A binder for TsaE, a bacterial tRNA-modification protein, faces a surface that mixes greasy side chains, charged groups and the exposed edge of a β-strand. Covering the greasy parts releases water, but burying the polar ones is costly unless they find new partners. All structures and changes in binding described here are computed, and none is measured.

Target sequence: MSNPVTHTWILQNEEATLSWGRRFSDFLYPGLVVTLEGELGAGKTTLTRGVLQGLGYLGRVKSPTYPILETYSLSRLYFYHFDFYRIYDKNELEDSGFRENFGGSVVCFVEWPEKAQGWLPSVDIGIKIKILADKREFTVVALSEAGGLCLEKWQKLGWL

Starting binder, 94 residues: MAAALSREERRAERRAEEQLRPLLAIARAFRIKRIAVETEDGEERSYVVRDVGGRLVFEEATPEEAERPVPYVQIHIPPPVAEFLYRLLRRYAQ

The binder lays its first helix across the site and pairs its fourth strand with the target's strand.

## Along the first helix

What happens with E18→Q, R21→S and V73→I? Binder E18 hydrogen-bonds and packs with target Y78, R21 grazes target E100 and N101, and V73 rests on target L69.

The substitutions are predicted to be tolerated, and the starting design stays. Q18 keeps the hydrogen bond and I73 the packing, so little changes chemically.

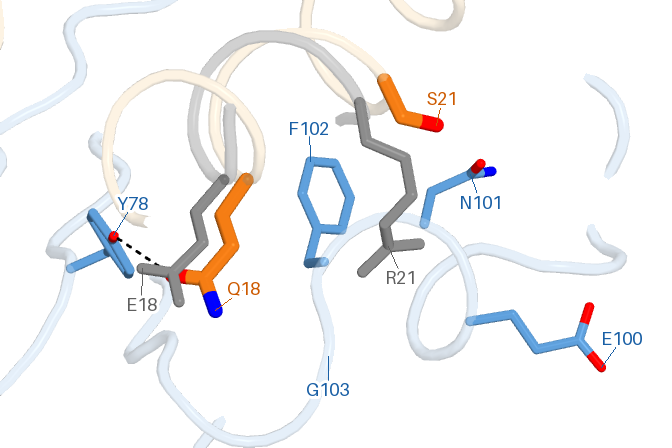
E18→Q and R21→S near target Y78, E100 and N101, with old side chains gray, new ones orange and target residues blue. In every panel, a dashed line is a polar contact in that particular model; the discussion ignores those that don't recur across predictions.

## Moving an aromatic ring

How do R15→M, A29→W, F30→N and Q74→E fare? Binder R15 hydrogen-bonds to target S73 and L74, A29 touches target W119, F30 sits among target I68, F84, I87, L93 and W119, and Q74 packs on target E70.

The variant is predicted to weaken binding. W29 finds target I68 and F98, and E74 pairs with target K62 but lies near the like-charged E70. N30 loses steady contact and M15 its hydrogen bonds, which probably outweighs the gains.

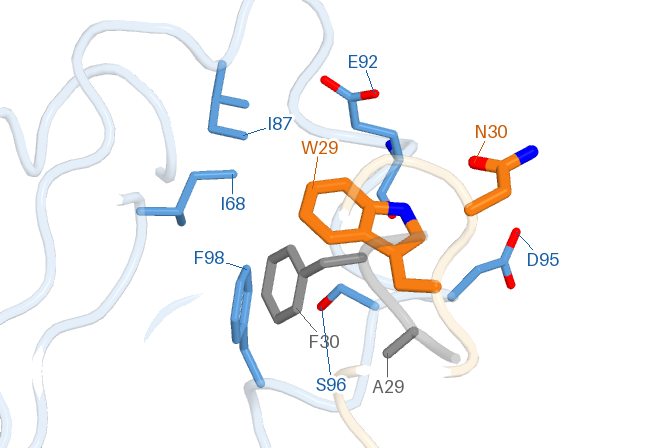
A29→W and F30→N near target I68, E92 and F98, with the old binder laid onto the new pose.

## Helix packing and strand charge

What about P22→V, I26→A, I32→V and Q74→R? Binder P22 packs on target Y80, N101 and F102, I26 on target L69 and F102, I32 on target I68, and Q74 on target E70.

Predicted binding improves, making this the best design so far. R74 forms a salt bridge with target E70, despite nearby target K62, while binder A25, A26 and F30 settle against target F98. Either the charge pair or the repacking could be responsible.

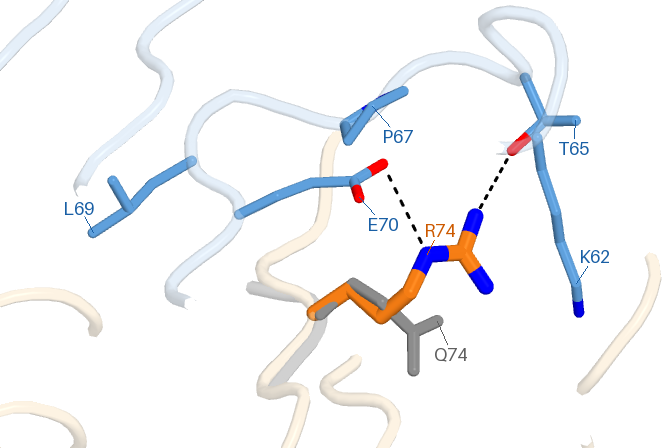
Q74→R beside target K62, P67 and E70.

## Exchanging rings

Can the interface take F30→Y, R31→G, E44→K and H76→I? Binder F30 fills the hydrophobic patch, and H76 hydrogen-bonds to target Y57 and E70. R31 and E44 make only glancing contact.

This set is predicted to be severely damaging. I76 keeps the strand pairing but loses the side-chain hydrogen bonds, and Y30 no longer reaches target F82 or W119. Stranded polar partners and a hydroxyl in greasy surroundings are both plausible causes.

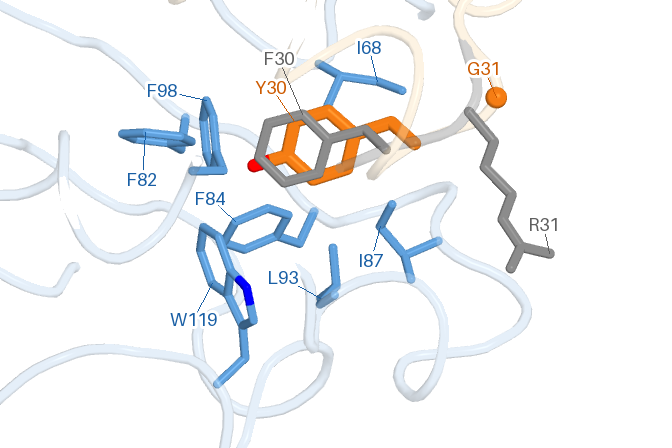
F30→Y and R31→G near target F82, F84, L93 and W119.

## Larger aliphatic side chains

What follows from V22→I, A25→I, R31→L and I77→H? Binder A25 packs on target F98 and hydrogen-bonds through its backbone to target S96. The other three touch the target lightly.

The complex is predicted to be destabilized. I22 packs on target Y80, but I25 loses both of alanine's contacts, suggesting that a bulky, branched residue fits poorly there.

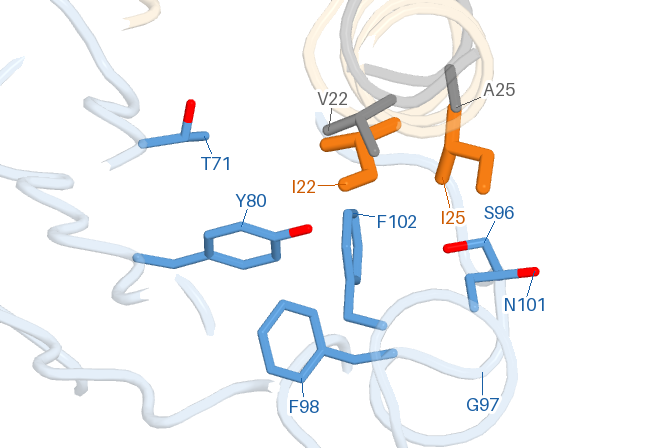
A25→I and V22→I near target Y80, S96, F98 and N101.

## Serine, arginine and tyrosine

Where do A25→S, F30→R and E38→Y lead? Binder A25 and F30 both contact target F98, with F30 also spanning the wider patch. E38 skims target R60 and K62.

They are predicted to impair binding. S25 hydrogen-bonds to target G97 and E100, and Y38 packs on target R60, but R30 has no lasting contact. The likely problem is that a charged side chain abandons the greasy patch.

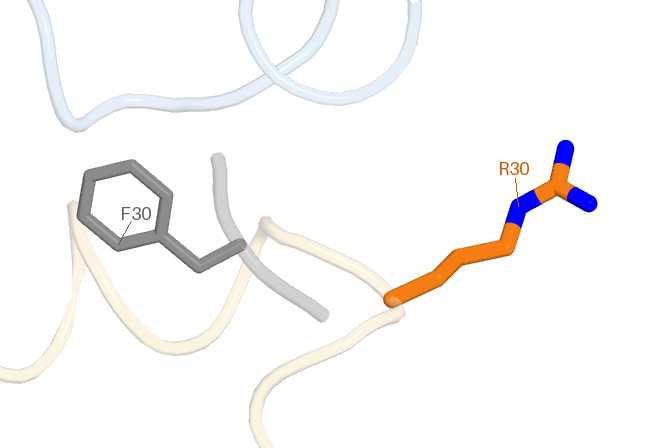
F30→R, with the old binder laid onto the new pose and no target residue close enough to draw.

## The loop before the strand

What does P71→R do alone? The binder's proline packs on target I68.

It is predicted to be advantageous and joins the best design so far. R71 still packs on target I68 and adds a salt bridge with target E92. Arginine probably suits this boundary because its hydrocarbon stem covers a greasy residue while its tip reaches an acid.

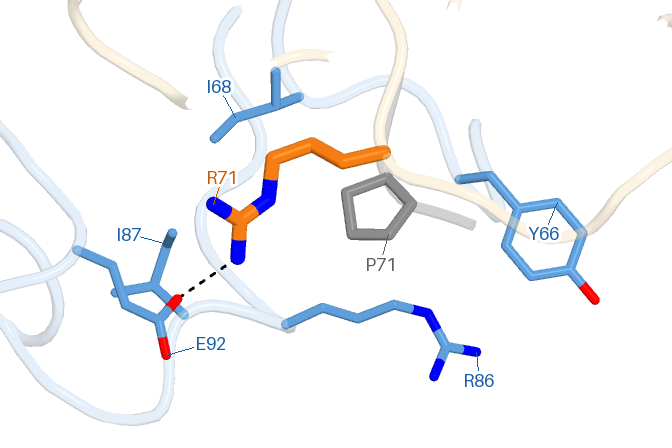
P71→R near target I68 and E92.

## One base for another

Does R31→K matter? In the current model, binder R31 packs against target E94 and forms a salt bridge with it.

Predicted binding is essentially unchanged, and arginine stays. K31 makes the same contacts, so either base seems to serve.

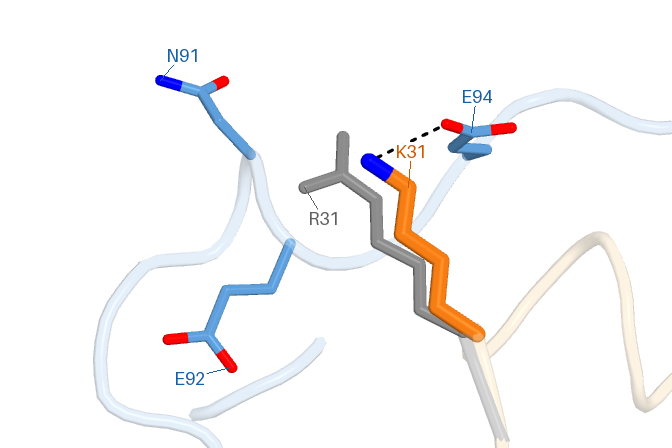
R31→K beside target E92 and E94.

## Just past the strand

What is the effect of P78→Q? Binder P78 only brushes target S73.

The substitution is predicted to be tolerated but is not kept. Q78 makes no steady contact, and there was apparently little to lose.

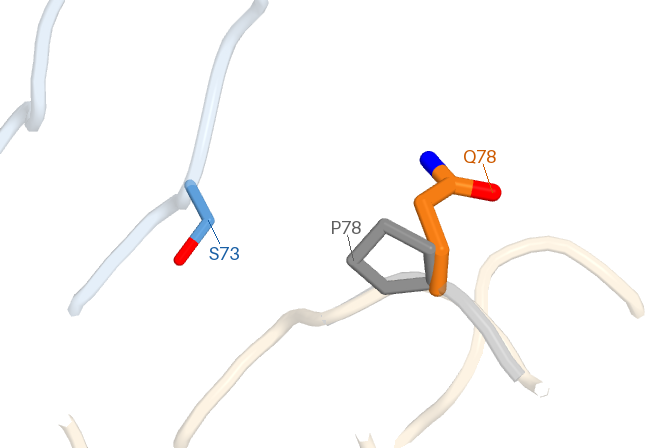
P78→Q near target S73.

## Trimming side chains

How does the binder respond to E18→H, F30→L, R31→G and Y72→G? Its E18 bonds to target Y78, F30 fills the patch, R31 pairs with target E94, and Y72 packs on target P67.

No clear change in binding is predicted, so none is carried forward. H18 packs on target Y78 and hydrogen-bonds to target Y80, L30 retains target I68 and W119, and G72 preserves backbone pairing. Gains may offset the lost packing and salt bridge.

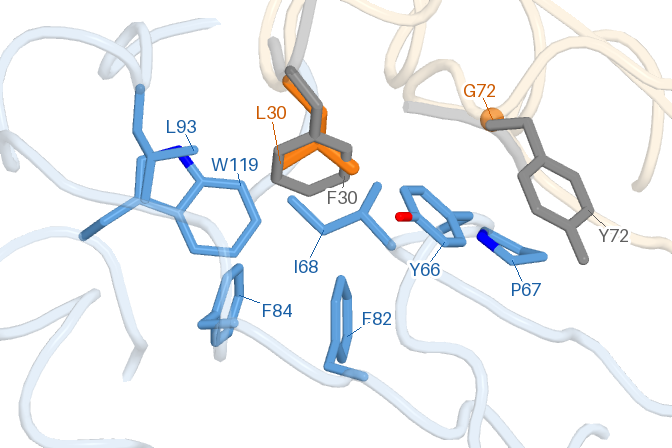
F30→L and Y72→G near target P67, I68 and W119.

## Polar groups on two helices

What comes of E18→H, A25→S and V81→E? Binder E18 contacts target Y78, A25 contacts target S96 and F98, and V81 has no steady partner.

Together they are predicted to strengthen binding, giving a new best design so far. H18 hydrogen-bonds to target Y80, S25 to target N101 and E81 to target S73, while packing on target Y78 and F98 survives. Adding polar partners without sacrificing packing probably helps, though no single substitution can be credited.

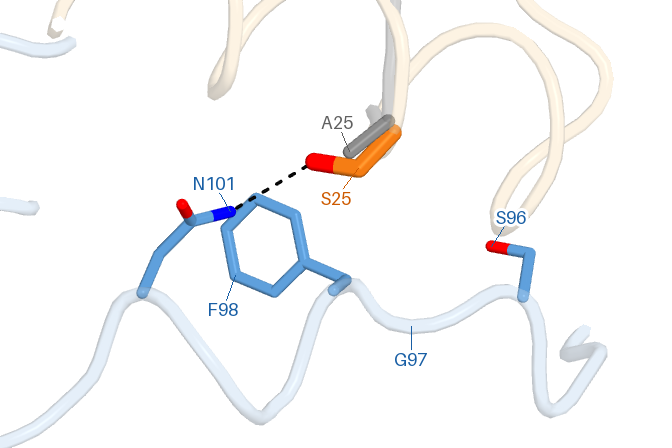
A25→S near target S96, F98 and N101.

## Two aliphatics and a serine

What about R15→I, A29→L and I77→S? Binder R15 packs on target S73 and Y78 and bonds to the backbone of target L74. The A29 backbone bonds to target E94 and S96, and I77 grazes target S73.

Weaker binding is predicted. L29 reaches target F102 and W119 but loses those backbone bonds, and I15 hardly touches the target. The extra bulk at 29 may displace the helix, since binder V22 and S25 also leave target F98.

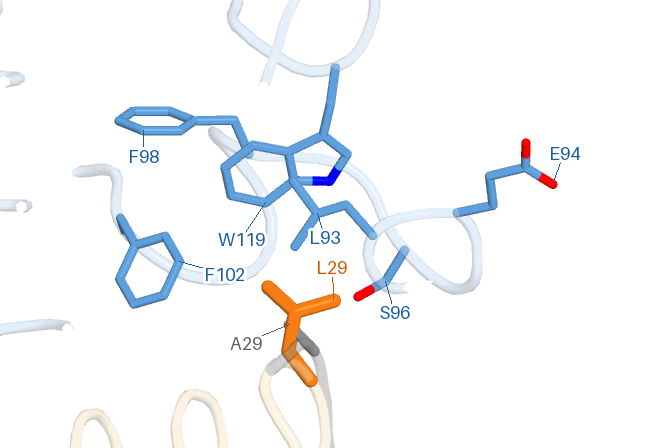
A29→L near target E94, S96, F102 and W119.

## Reshaping the helix face

How do V22→L, R28→I, A29→V and F30→I perform? Binder V22 packs on target Y80, F98 and N101, R28 skims target E94 and S96, A29 bonds to that same pair, and F30 fills the patch.

The combination is predicted to destabilize the complex. L22 broadens its contacts, but V29 trades backbone bonds for packing, and I30 reaches only target I68 and F98. Branching close to the backbone may spoil the fit.

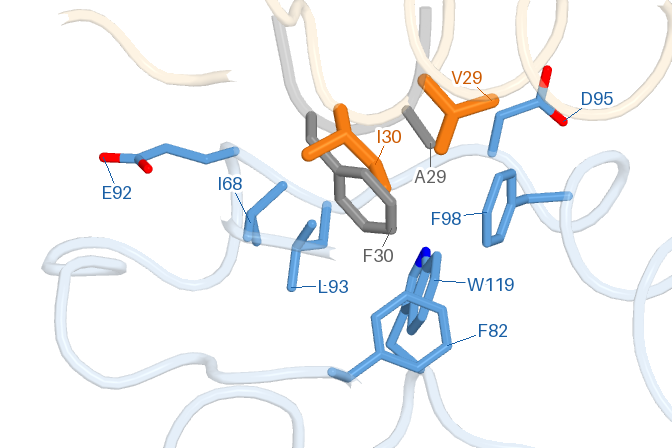
F30→I and A29→V near target I68, F98 and W119.

## Arginines early in the helix

What happens with R11→Y, R15→T, D41→P and I75→L? Binder R11 and R15 hydrogen-bond to the backbone of target S75 and L74, respectively. D41 has no steady contact, and I75 grazes target T71.

The variant is predicted to be damaging. Y11 bonds to target L74, but T15 loses arginine's bond and most of its packing, probably because it is too short.

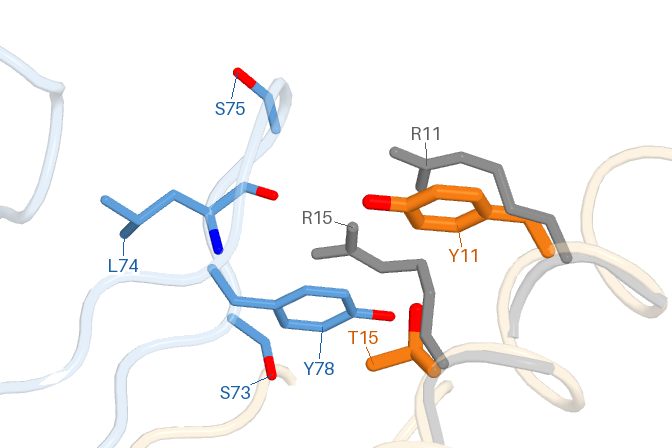
R15→T and R11→Y near target S73, L74, S75 and Y78.

## Reversing charges

What do R14→E, R31→E, I75→V and I77→V change? Binder R31 pairs with target E94, while the others lightly touch target Y78, T71 and S73, respectively.

The predicted effect is neutral, and the variant is set aside. E31 loses the salt bridge, suggesting that this charge pair contributes little.

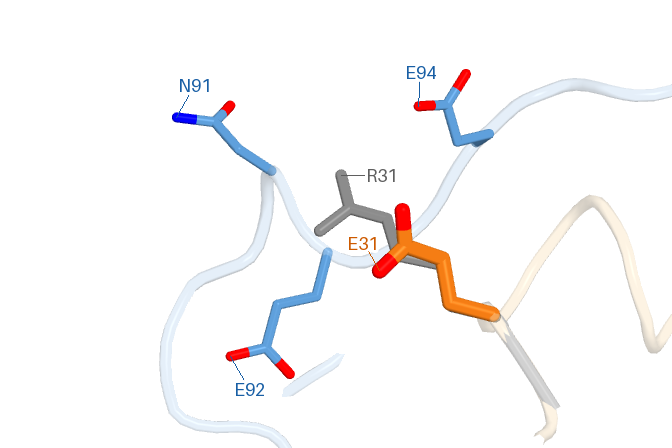
R31→E near target E92 and E94.

## Away from the contact surface

Do E17→R, R68→E and I75→V make a difference? Binder E17 and R68 lack steady target contacts, and I75 brushes target T71.

All three together are predicted to be tolerated, without displacing the best design so far. The new charges also find no partners, which likely explains the indifference.

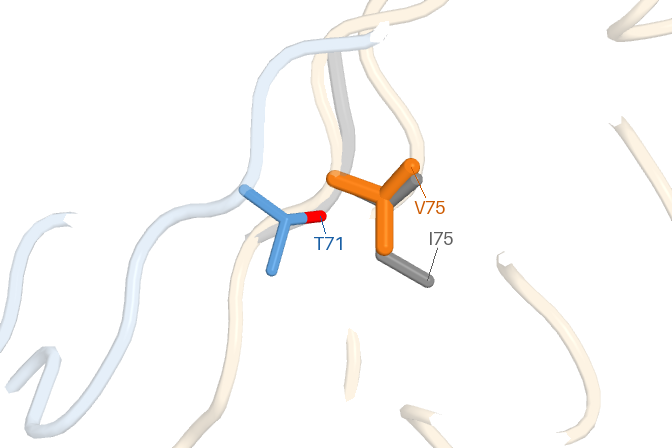
I75→V near target T71.

## What this target wants

The best design overall carries E18→H, P22→V, A25→S, I26→A, I32→V, P71→R, Q74→R and V81→E. It is predicted to bind far better than the start, with a confidently modelled interface.

Final binder: MAAALSREERRAERRAEHQLRVLLSAARAFRVKRIAVETEDGEERSYVVRDVGGRLVFEEATPEEAERPVRYVRIHIPPPEAEFLYRLLRRYAQ

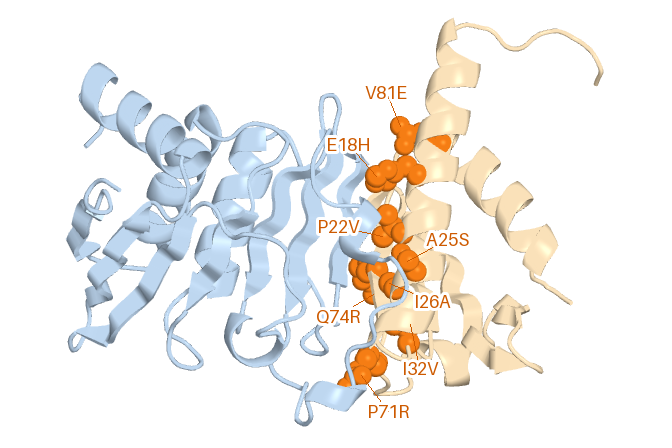
The final complex, with the target pale blue, the binder pale orange and side chains that differ from the start as orange spheres.

The predictions favor a binder strand paired with target I68 to S73, alongside a helix that puts phenylalanine at 30 into the patch around target F82, F84, L93 and W119. Leucine there is tolerated in one combination, whereas variants with asparagine, arginine, tyrosine or isoleucine fare worse. Small residues are favored at binder 25, 26 and 29, where the helix lies close to the target.

Around this core, the predictions favor arginine at binder 71, the only gain traced to a single substitution. Evidence from combinations supports arginine at 15 and 74, histidine at 18 and 76, and glutamate at 81, while the charge at 31 appears dispensable. They argue against enlarging A29, putting polar groups at 30, and giving up the hydrogen-bonding side chains at 15 and 76.